The target is a DUF6894 domain-containing protein from Bradyrhizobium.

Target sequence: MPKYFFDHHSNTSIEIDDDGIDLPDVDAARRLALEALGQSVLDGAPRSLMGRLAIEVRDPHGPILRASATVVLEEL

Starting nanobody, numbered sequentially along its chain: QVQLVETGGGLVQPGGSLRLSCTASGFTFSRRFMTWYRQAPGKQRELVAVIDTSGDVINYTDSVRGRFTISRDNTKNMVYLQMNSLKPEDTAVYYCNVLFGNSWGQGTQVTVSS

This is the structural model for those sequences.
């Protein structure tokens, strides 16, 4: 089963996934990348984390996809 | 604050069974994928199992497939690891976590020896 790595990027840090997860195919990796992106938004909410968040997926040969979002909070 | 408390470890003979439990708090448990990891002395921590929000298993590492079962109870904020047919190679400290989480509990020691 192929192994995929999910690196977490924000404006303030990059957290490299050294552990990885065995998944059946790239479609599973895409779905999990979107889940991880949503998780990052939720984890940042108590600390008012803003700006660009991204999940970069790697296989053993290098990066294969990137999921990203931008969080903006505006006072009105 | 994410808090994870692992219990159920112990000393067991080869071929025996243990059931690990993890109580989770400080986050919306039912919306998070949950994991078990283990770390043997002198080795890097390794992923053992991943379960999705609905209780469907995403993966087991090859060395435990068919012997270990991850499960969860979203009403109790708990995740479990049923460990059957235990081998000396399964000796490690076991940790639960949210998938991709950076907060760790104390872990629970599992020792398999004759």

All structures and effects on binding described here come from computation, not experiment.

The first trial changes the binder's phenylalanine 33 to glutamate and glycine 101 to arginine, leaving a weaker predicted binder than its parent, the starting design. In CDR1, Phe33 packs against the target's helical Leu32 and Glu35, while Gly101 in CDR3 has no steady contact. The variant has no reliable pose, so the cause is unresolved.

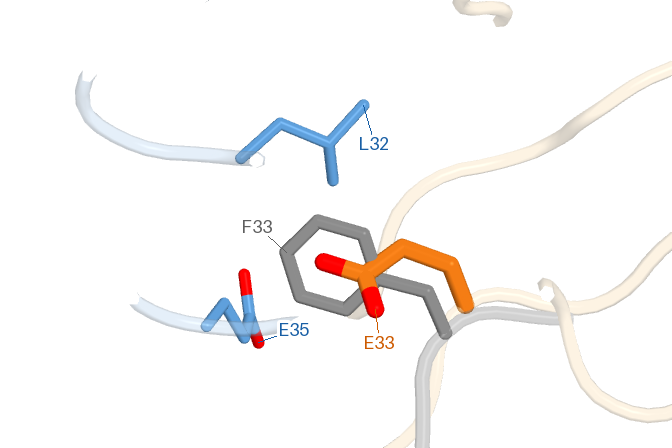
Phenylalanine 33 to glutamate beside target Leu32 and Glu35, with the old side chain gray, the new one orange and target residues blue. Dashes in these pictures mark polar contacts in a single prediction; the text follows the consensus of the predictions, so the two can differ.

Trial 2 substitutes arginine 32 to leucine and leucine 99 to isoleucine. In silico, affinity declines relative to the parent. The binder's Arg32 lies against target Gln39 and forms a salt bridge with Asp43, while its Leu99 meets target Leu32 and hydrogen-bonds to Gln39 through the backbone. Leucine cannot replace the salt bridge, a plausible cost, though the new pose is uncertain.

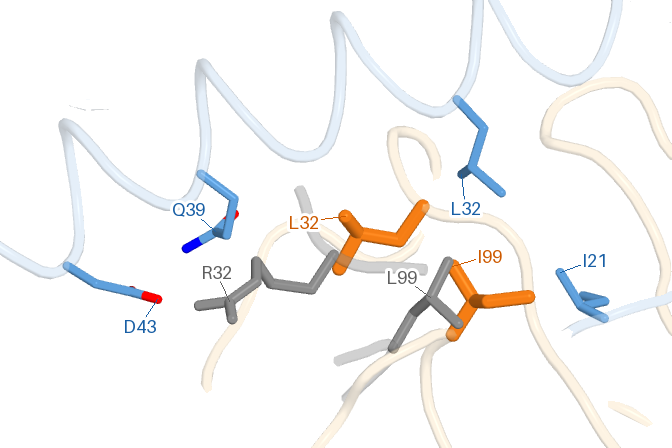
Arginine 32 to leucine and leucine 99 to isoleucine, with target Ile21, Leu32, Gln39 and Asp43.

In trial 3, the predicted affinity conferred by valine 50 to alanine and leucine 99 to tyrosine trails the parent's. Val50 in CDR2 only grazes target Ile21. A ring may be too bulky for Leu99's place against the helix, but no dependable pose confirms this.

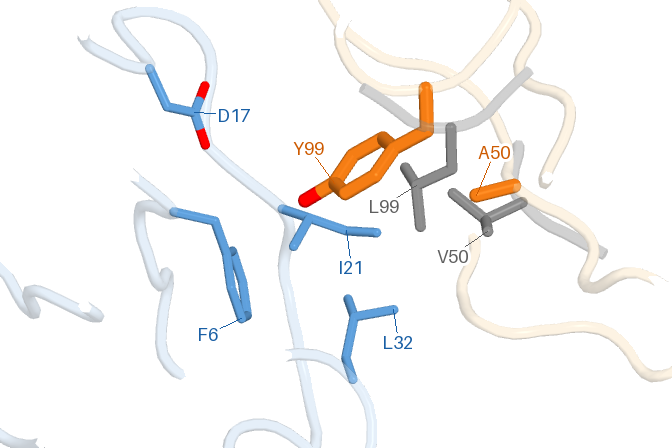
Valine 50 to alanine and leucine 99 to tyrosine, with target Phe6, Asp17, Ile21 and Leu32.

Trial 4 pairs phenylalanine 33 to glutamate with asparagine 59 to serine, leaving a stronger predicted binder. Ser59 in CDR2 keeps the hydrogen bond to the backbone of target Asp22, without asparagine's packing. Framework Arg45 gains a salt bridge to target Asp19, and framework Leu47 leaves target Ile21. Since Glu33 sits near the like charge of target Glu35, the gain more plausibly comes from serine and the shifted framework contacts. This variant becomes the parent.

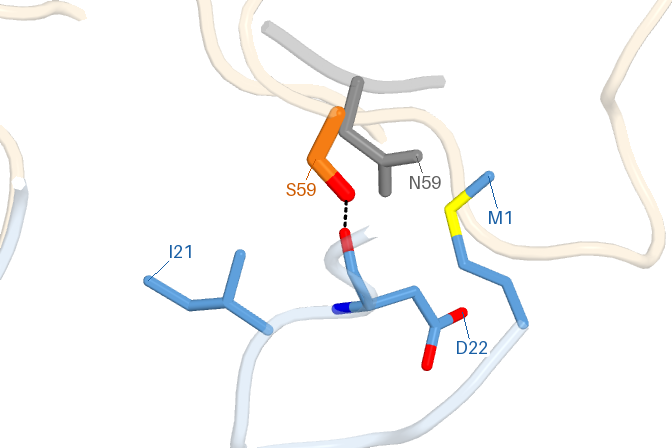
Asparagine 59 to serine, with target Met1, Ile21 and Asp22.

Trial 5 changes arginine 32 to tyrosine and serine 59 to asparagine. Computed affinity falls sharply, and the pose becomes uncertain. Tyrosine offers target Asp43 no positive charge, and asparagine undoes part of the previous step, so either may contribute.

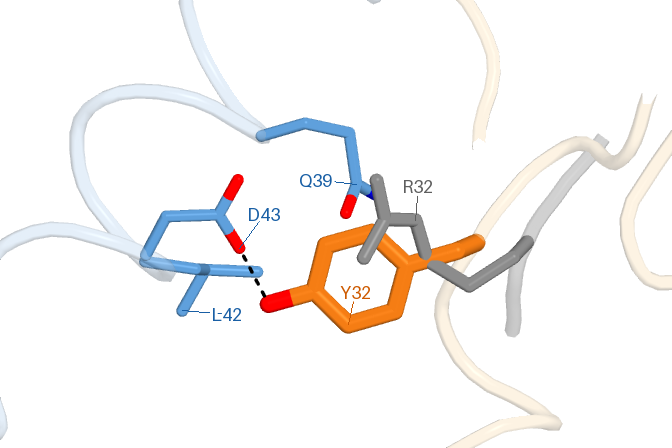
Arginine 32 to tyrosine, with target Gln39, Leu42 and Asp43.

In trial 6, the modelled affinity conferred by arginine 32 to tyrosine and phenylalanine 100 to tyrosine is far below the parent's. In the parent, CDR3's Phe100 nestles among the target's strand residues Phe6 and His8, loop residue Ile21 and helical Ala36. An added hydroxyl may suit this largely nonpolar site poorly, but Arg32's charge is also gone and the variant cannot be placed reliably.

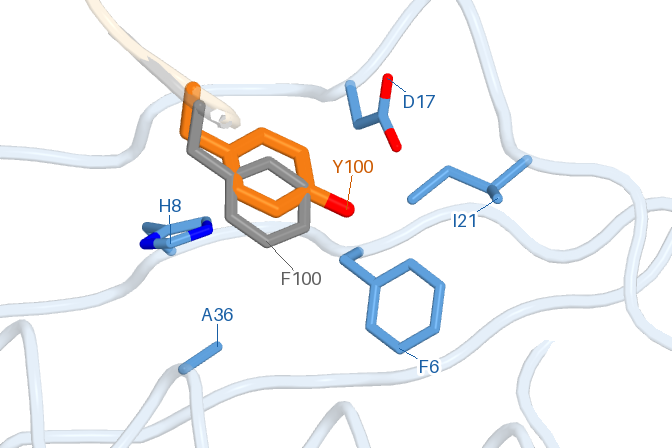
Phenylalanine 100 to tyrosine, laid onto the earlier design's pose, with target Phe6, His8, Ile21 and Ala36.

Trial 7 substitutes arginine 31 to valine and glutamate 33 to lysine, leaving a much stronger predicted binder. Lys33 replaces the like-charge pairing with a salt bridge to target Glu35, and it packs against target Leu32, as its long hydrocarbon stem allows. Position 31 in CDR1 stays peripheral, brushing target Gln39 but no longer Leu42, so the charge reversal is the likelier cause. Both substitutions carry forward.

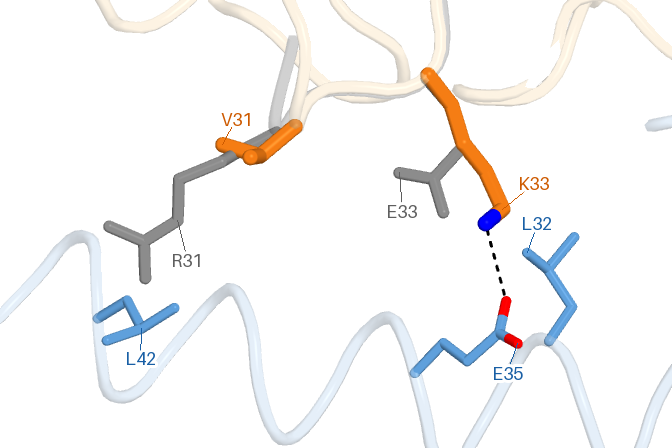
Arginine 31 to valine and glutamate 33 to lysine, with target Leu32, Glu35 and Leu42.

Trial 8 changes arginine 32 to glutamine and isoleucine 58 to valine. In silico, affinity declines steeply, with no trustworthy pose. Ile58 in CDR2 only skims target Asp22 and Leu23, so suspicion falls on glutamine, which is polar but cannot form a salt bridge with target Asp43.

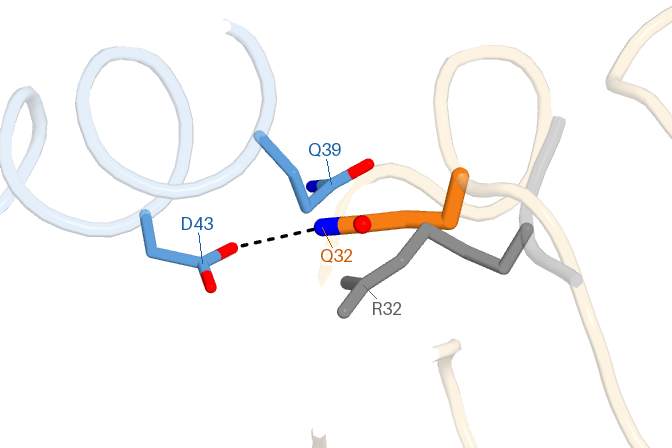
Arginine 32 to glutamine, with target Gln39 and Asp43.

In trial 9, the expected affinity conferred by isoleucine 58 to methionine and serine 59 to valine trails the parent's. Met58 just reaches target Ile21, and Val59 packs on Ile21 and Asp22 but loses the hydrogen bond. The binder's Val50 settles against Ile21, its Phe100 shifts from Ile21 to target Leu32, and its Asp62 moves away from the like charge of Asp22. These gains apparently do not repay the lost bond and the shift at Phe100.

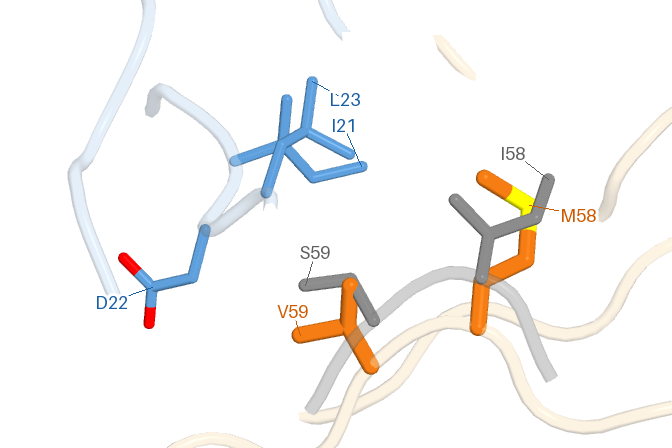
Isoleucine 58 to methionine and serine 59 to valine, with target Ile21, Asp22 and Leu23.

Trial 10 combines valine 31 to arginine with glycine 101 to arginine, leaving a stronger predicted binder. Arg31 only brushes target Gln39, as valine did, and Arg101 finds no steady partner. The binder's Leu47 regains target Ile21, while its Asn102 loses a hydrogen bond to target Glu15. Direct contacts do not explain the gain, though extra positive charge may suit this acidic target. This variant is the new parent.

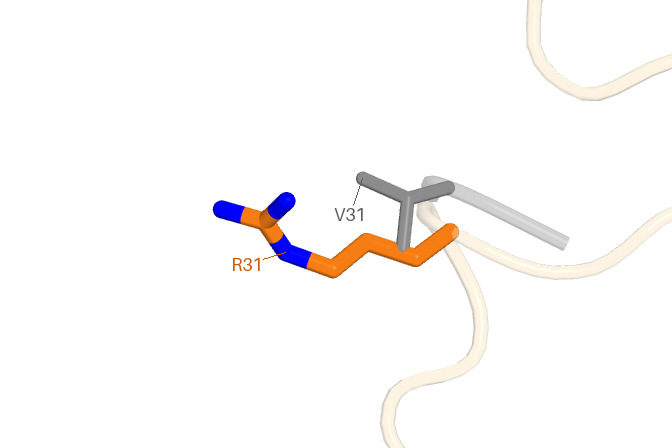
Valine 31 to arginine, with no target residue close enough to draw.

Trial 11 changes leucine 99 to glutamate and phenylalanine 100 to glycine. Computed affinity drops far below the parent's, and the pose is unreliable. Leu99 packs against target Ile21 in this parent, so the pair probably strips CDR3 of its hydrophobic anchor while bringing negative charge to an acidic surface.

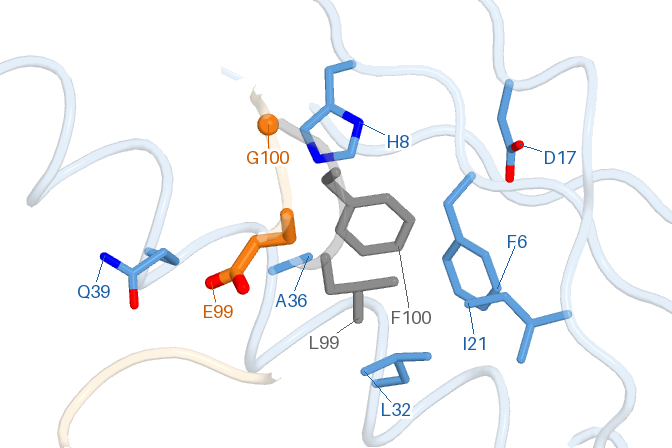
Leucine 99 to glutamate and phenylalanine 100 to glycine, laid onto the earlier design's pose, with target Phe6, His8, Ile21 and Ala36.

In trial 12, the predicted affinity conferred by valine 50 to tyrosine and phenylalanine 100 to leucine falls well short of the parent's. Leucine is hydrophobic but lacks a flat ring to lay against target Phe6 and His8, and Tyr50 may crowd target Ile21. Without a firm pose, both explanations are tentative.

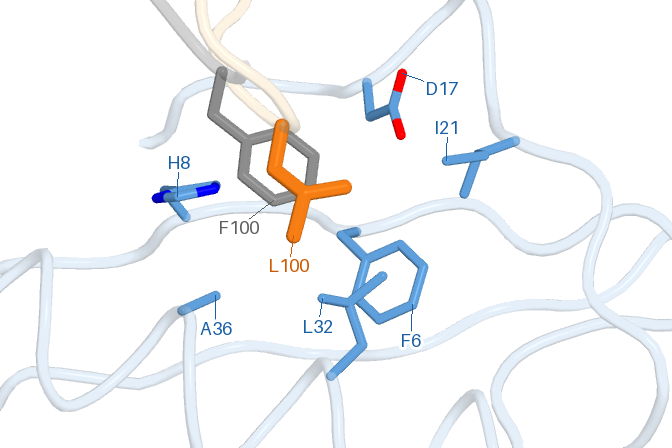
Phenylalanine 100 to leucine, with target Phe6, His8, Ile21, Leu32 and Ala36.

Trial 13 substitutes arginine 32 to tyrosine and phenylalanine 100 to proline, leaving a much weaker predicted binder with no settled pose. The pair removes both the charge facing target Asp43 and the aromatic ring beside target Phe6, and proline may also distort CDR3.

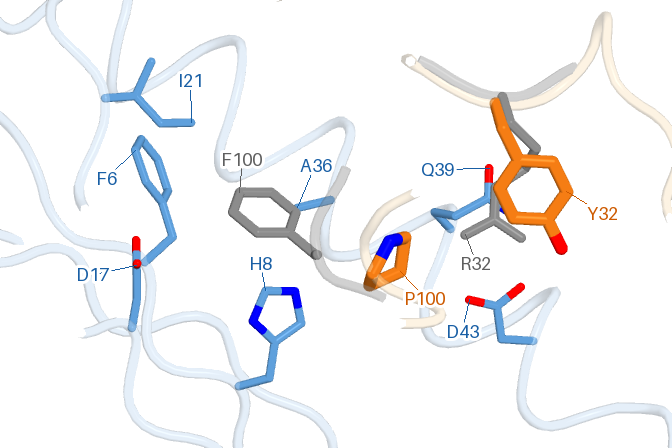
Arginine 32 to tyrosine and phenylalanine 100 to proline, laid onto the earlier design's pose, with target Phe6, His8, Gln39 and Asp43.

Trial 14 changes isoleucine 58 to lysine and phenylalanine 100 to serine. In silico, affinity declines heavily, and the binder's placement is uncertain. Ile58 has little contact to lose, so a small, polar serine in Phe100's nonpolar site is the likelier problem.

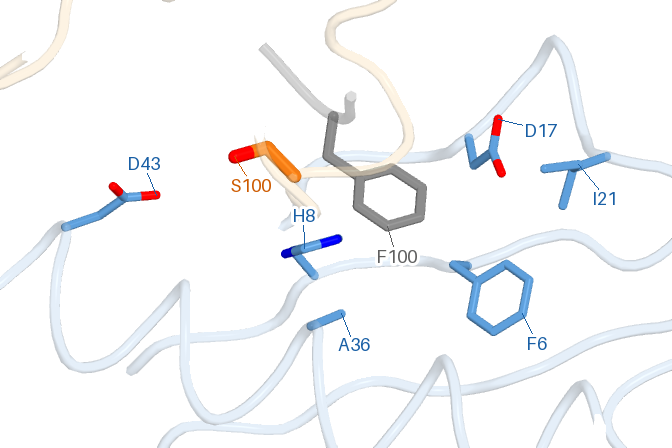
Phenylalanine 100 to serine, with target Phe6, His8, Ile21 and Ala36.

In trial 15, the modelled affinity conferred by serine 59 to asparagine and phenylalanine 100 to valine trails the parent's by a wide margin. Valine is probably too short to span the site between target Phe6 and Ala36. No credible pose emerges, and the share due to asparagine is unknown.

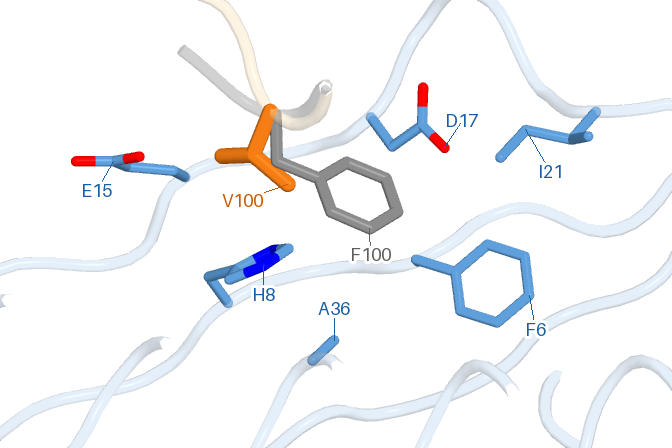
Phenylalanine 100 to valine, laid onto the earlier design's pose, with target Phe6, His8, Ile21 and Ala36.

Trial 16 pairs isoleucine 58 to phenylalanine with serine 59 to glycine, leaving a far weaker predicted binder. Phe58 packs against target Ile21, Leu23 and Leu32, but Gly59 loses the hydrogen bond to Asp22. On the binder, Val50 gains contact with Ile21 as Leu99 and Phe100 lose it, and Arg65 leaves target Met1. New packing again seems unable to offset losing serine's bond.

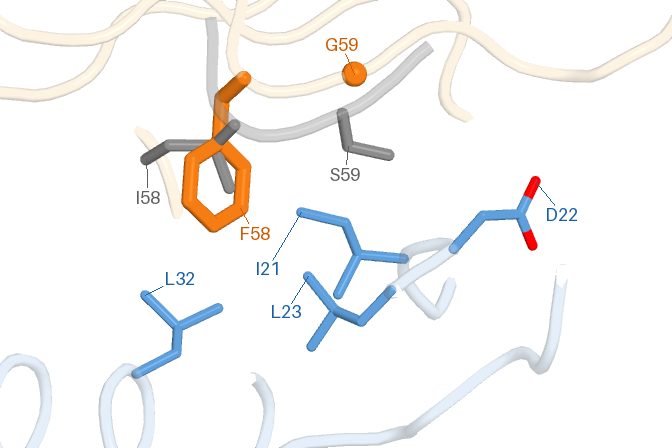
Isoleucine 58 to phenylalanine and serine 59 to glycine, with target Ile21, Asp22, Leu23 and Leu32.

Trial 17 changes lysine 33 to alanine and phenylalanine 100 to asparagine. Computed affinity declines markedly, with no dependable pose. Alanine cannot bridge to target Glu35 and offers Leu32 little packing, while asparagine puts a polar amide in the ring's place. Either could be costly.

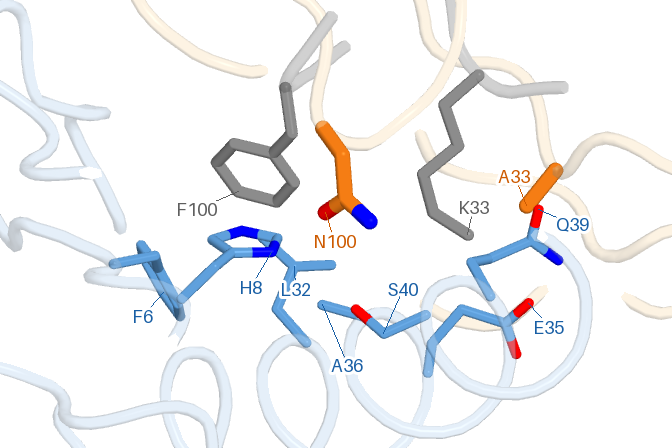
Lysine 33 to alanine and phenylalanine 100 to asparagine, with target Phe6, His8, Leu32, Glu35 and Ala36.

In trial 18, the predicted affinity conferred by arginine 31 to asparagine and isoleucine 58 to tyrosine about equals the parent's. Asn31 gives up a marginal contact with target Gln39, and Tyr58 packs against target Ile21, Leu23 and Leu32. The binder's Val50 and Ser59 gain contact with Ile21 while Leu99 and Phe100 lose it, apparently an even trade. The packing resembles trial 16 but serine remains, which points toward Gly59 as the problem there. The parent is retained.

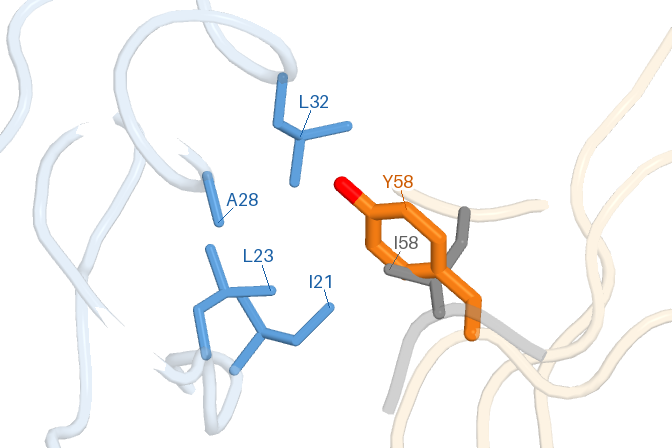
Isoleucine 58 to tyrosine, with target Ile21, Leu23, Ala28 and Leu32.

Trial 19 substitutes arginine 32 to glycine and isoleucine 58 to valine, leaving a much weaker predicted binder. Val58 still grazes target Leu23, whereas Gly32 loses both the packing on target Gln39 and the salt bridge to Asp43, which probably explains the drop.

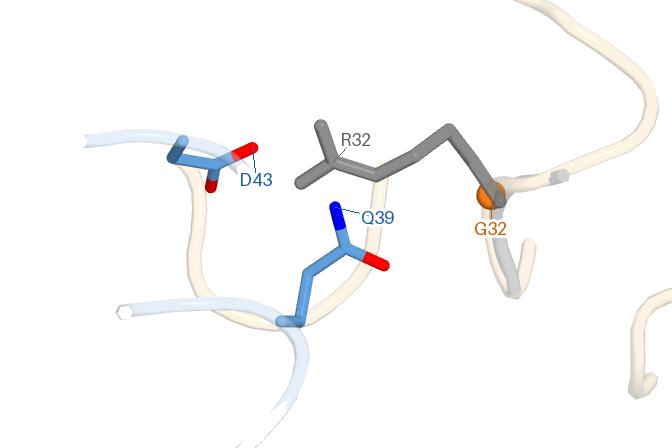
Arginine 32 to glycine, with target Gln39 and Asp43.

The best design comes from trial 10, with a confidently modelled interface and far better predicted affinity than the start. Its net substitutions are phenylalanine 33 to lysine, asparagine 59 to serine and glycine 101 to arginine.

Final sequence: QVQLVETGGGLVQPGGSLRLSCTASGFTFSRRKMTWYRQAPGKQRELVAVIDTSGDVISYTDSVRGRFTISRDNTKNMVYLQMNSLKPEDTAVYYCNVLFRNSWGQGTQVTVSS

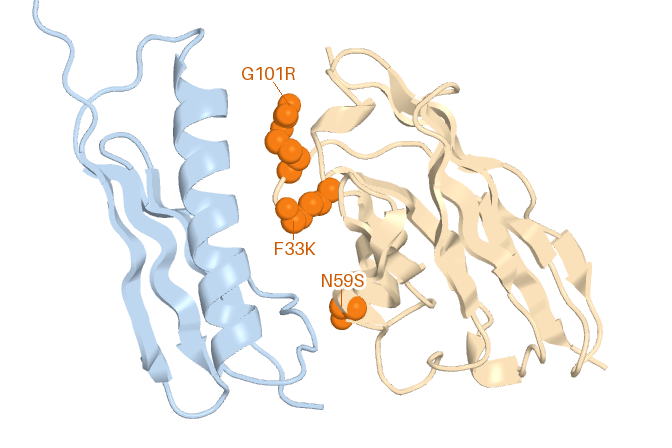
The final complex, with the target pale blue, the binder pale orange and side chains that differ from the start as orange spheres.

Against this target, the predictions favor long, positive side chains facing the acidic helix: binder Arg32 for target Gln39 and Asp43, and binder Lys33 for target Leu32 and Glu35. In CDR3 they favor Phe100 among target Phe6, His8, Ile21 and Ala36, with Leu99 beside it on Ile21. At binder position 59 they favor a small hydrogen-bonding serine for the backbone of target Asp22. The framework supports these contacts, with Tyr37 and Arg45 on target Asp19, Leu47 on Ile21 and Arg65 on Met1, although its Asp62 remains near the like charge of Asp22.

Binder positions 31 and 58 appear more tolerant, but an aromatic at 58 seems only to redistribute packing. Arg101 may help without a steady contact. Because all substitutions come in pairs, individual roles remain inferences. With that caveat, the predictions argue against removing the charge at 32, placing an acid opposite target Glu35, trading Ser59's hydrogen bond for packing, or replacing Leu99 or Phe100.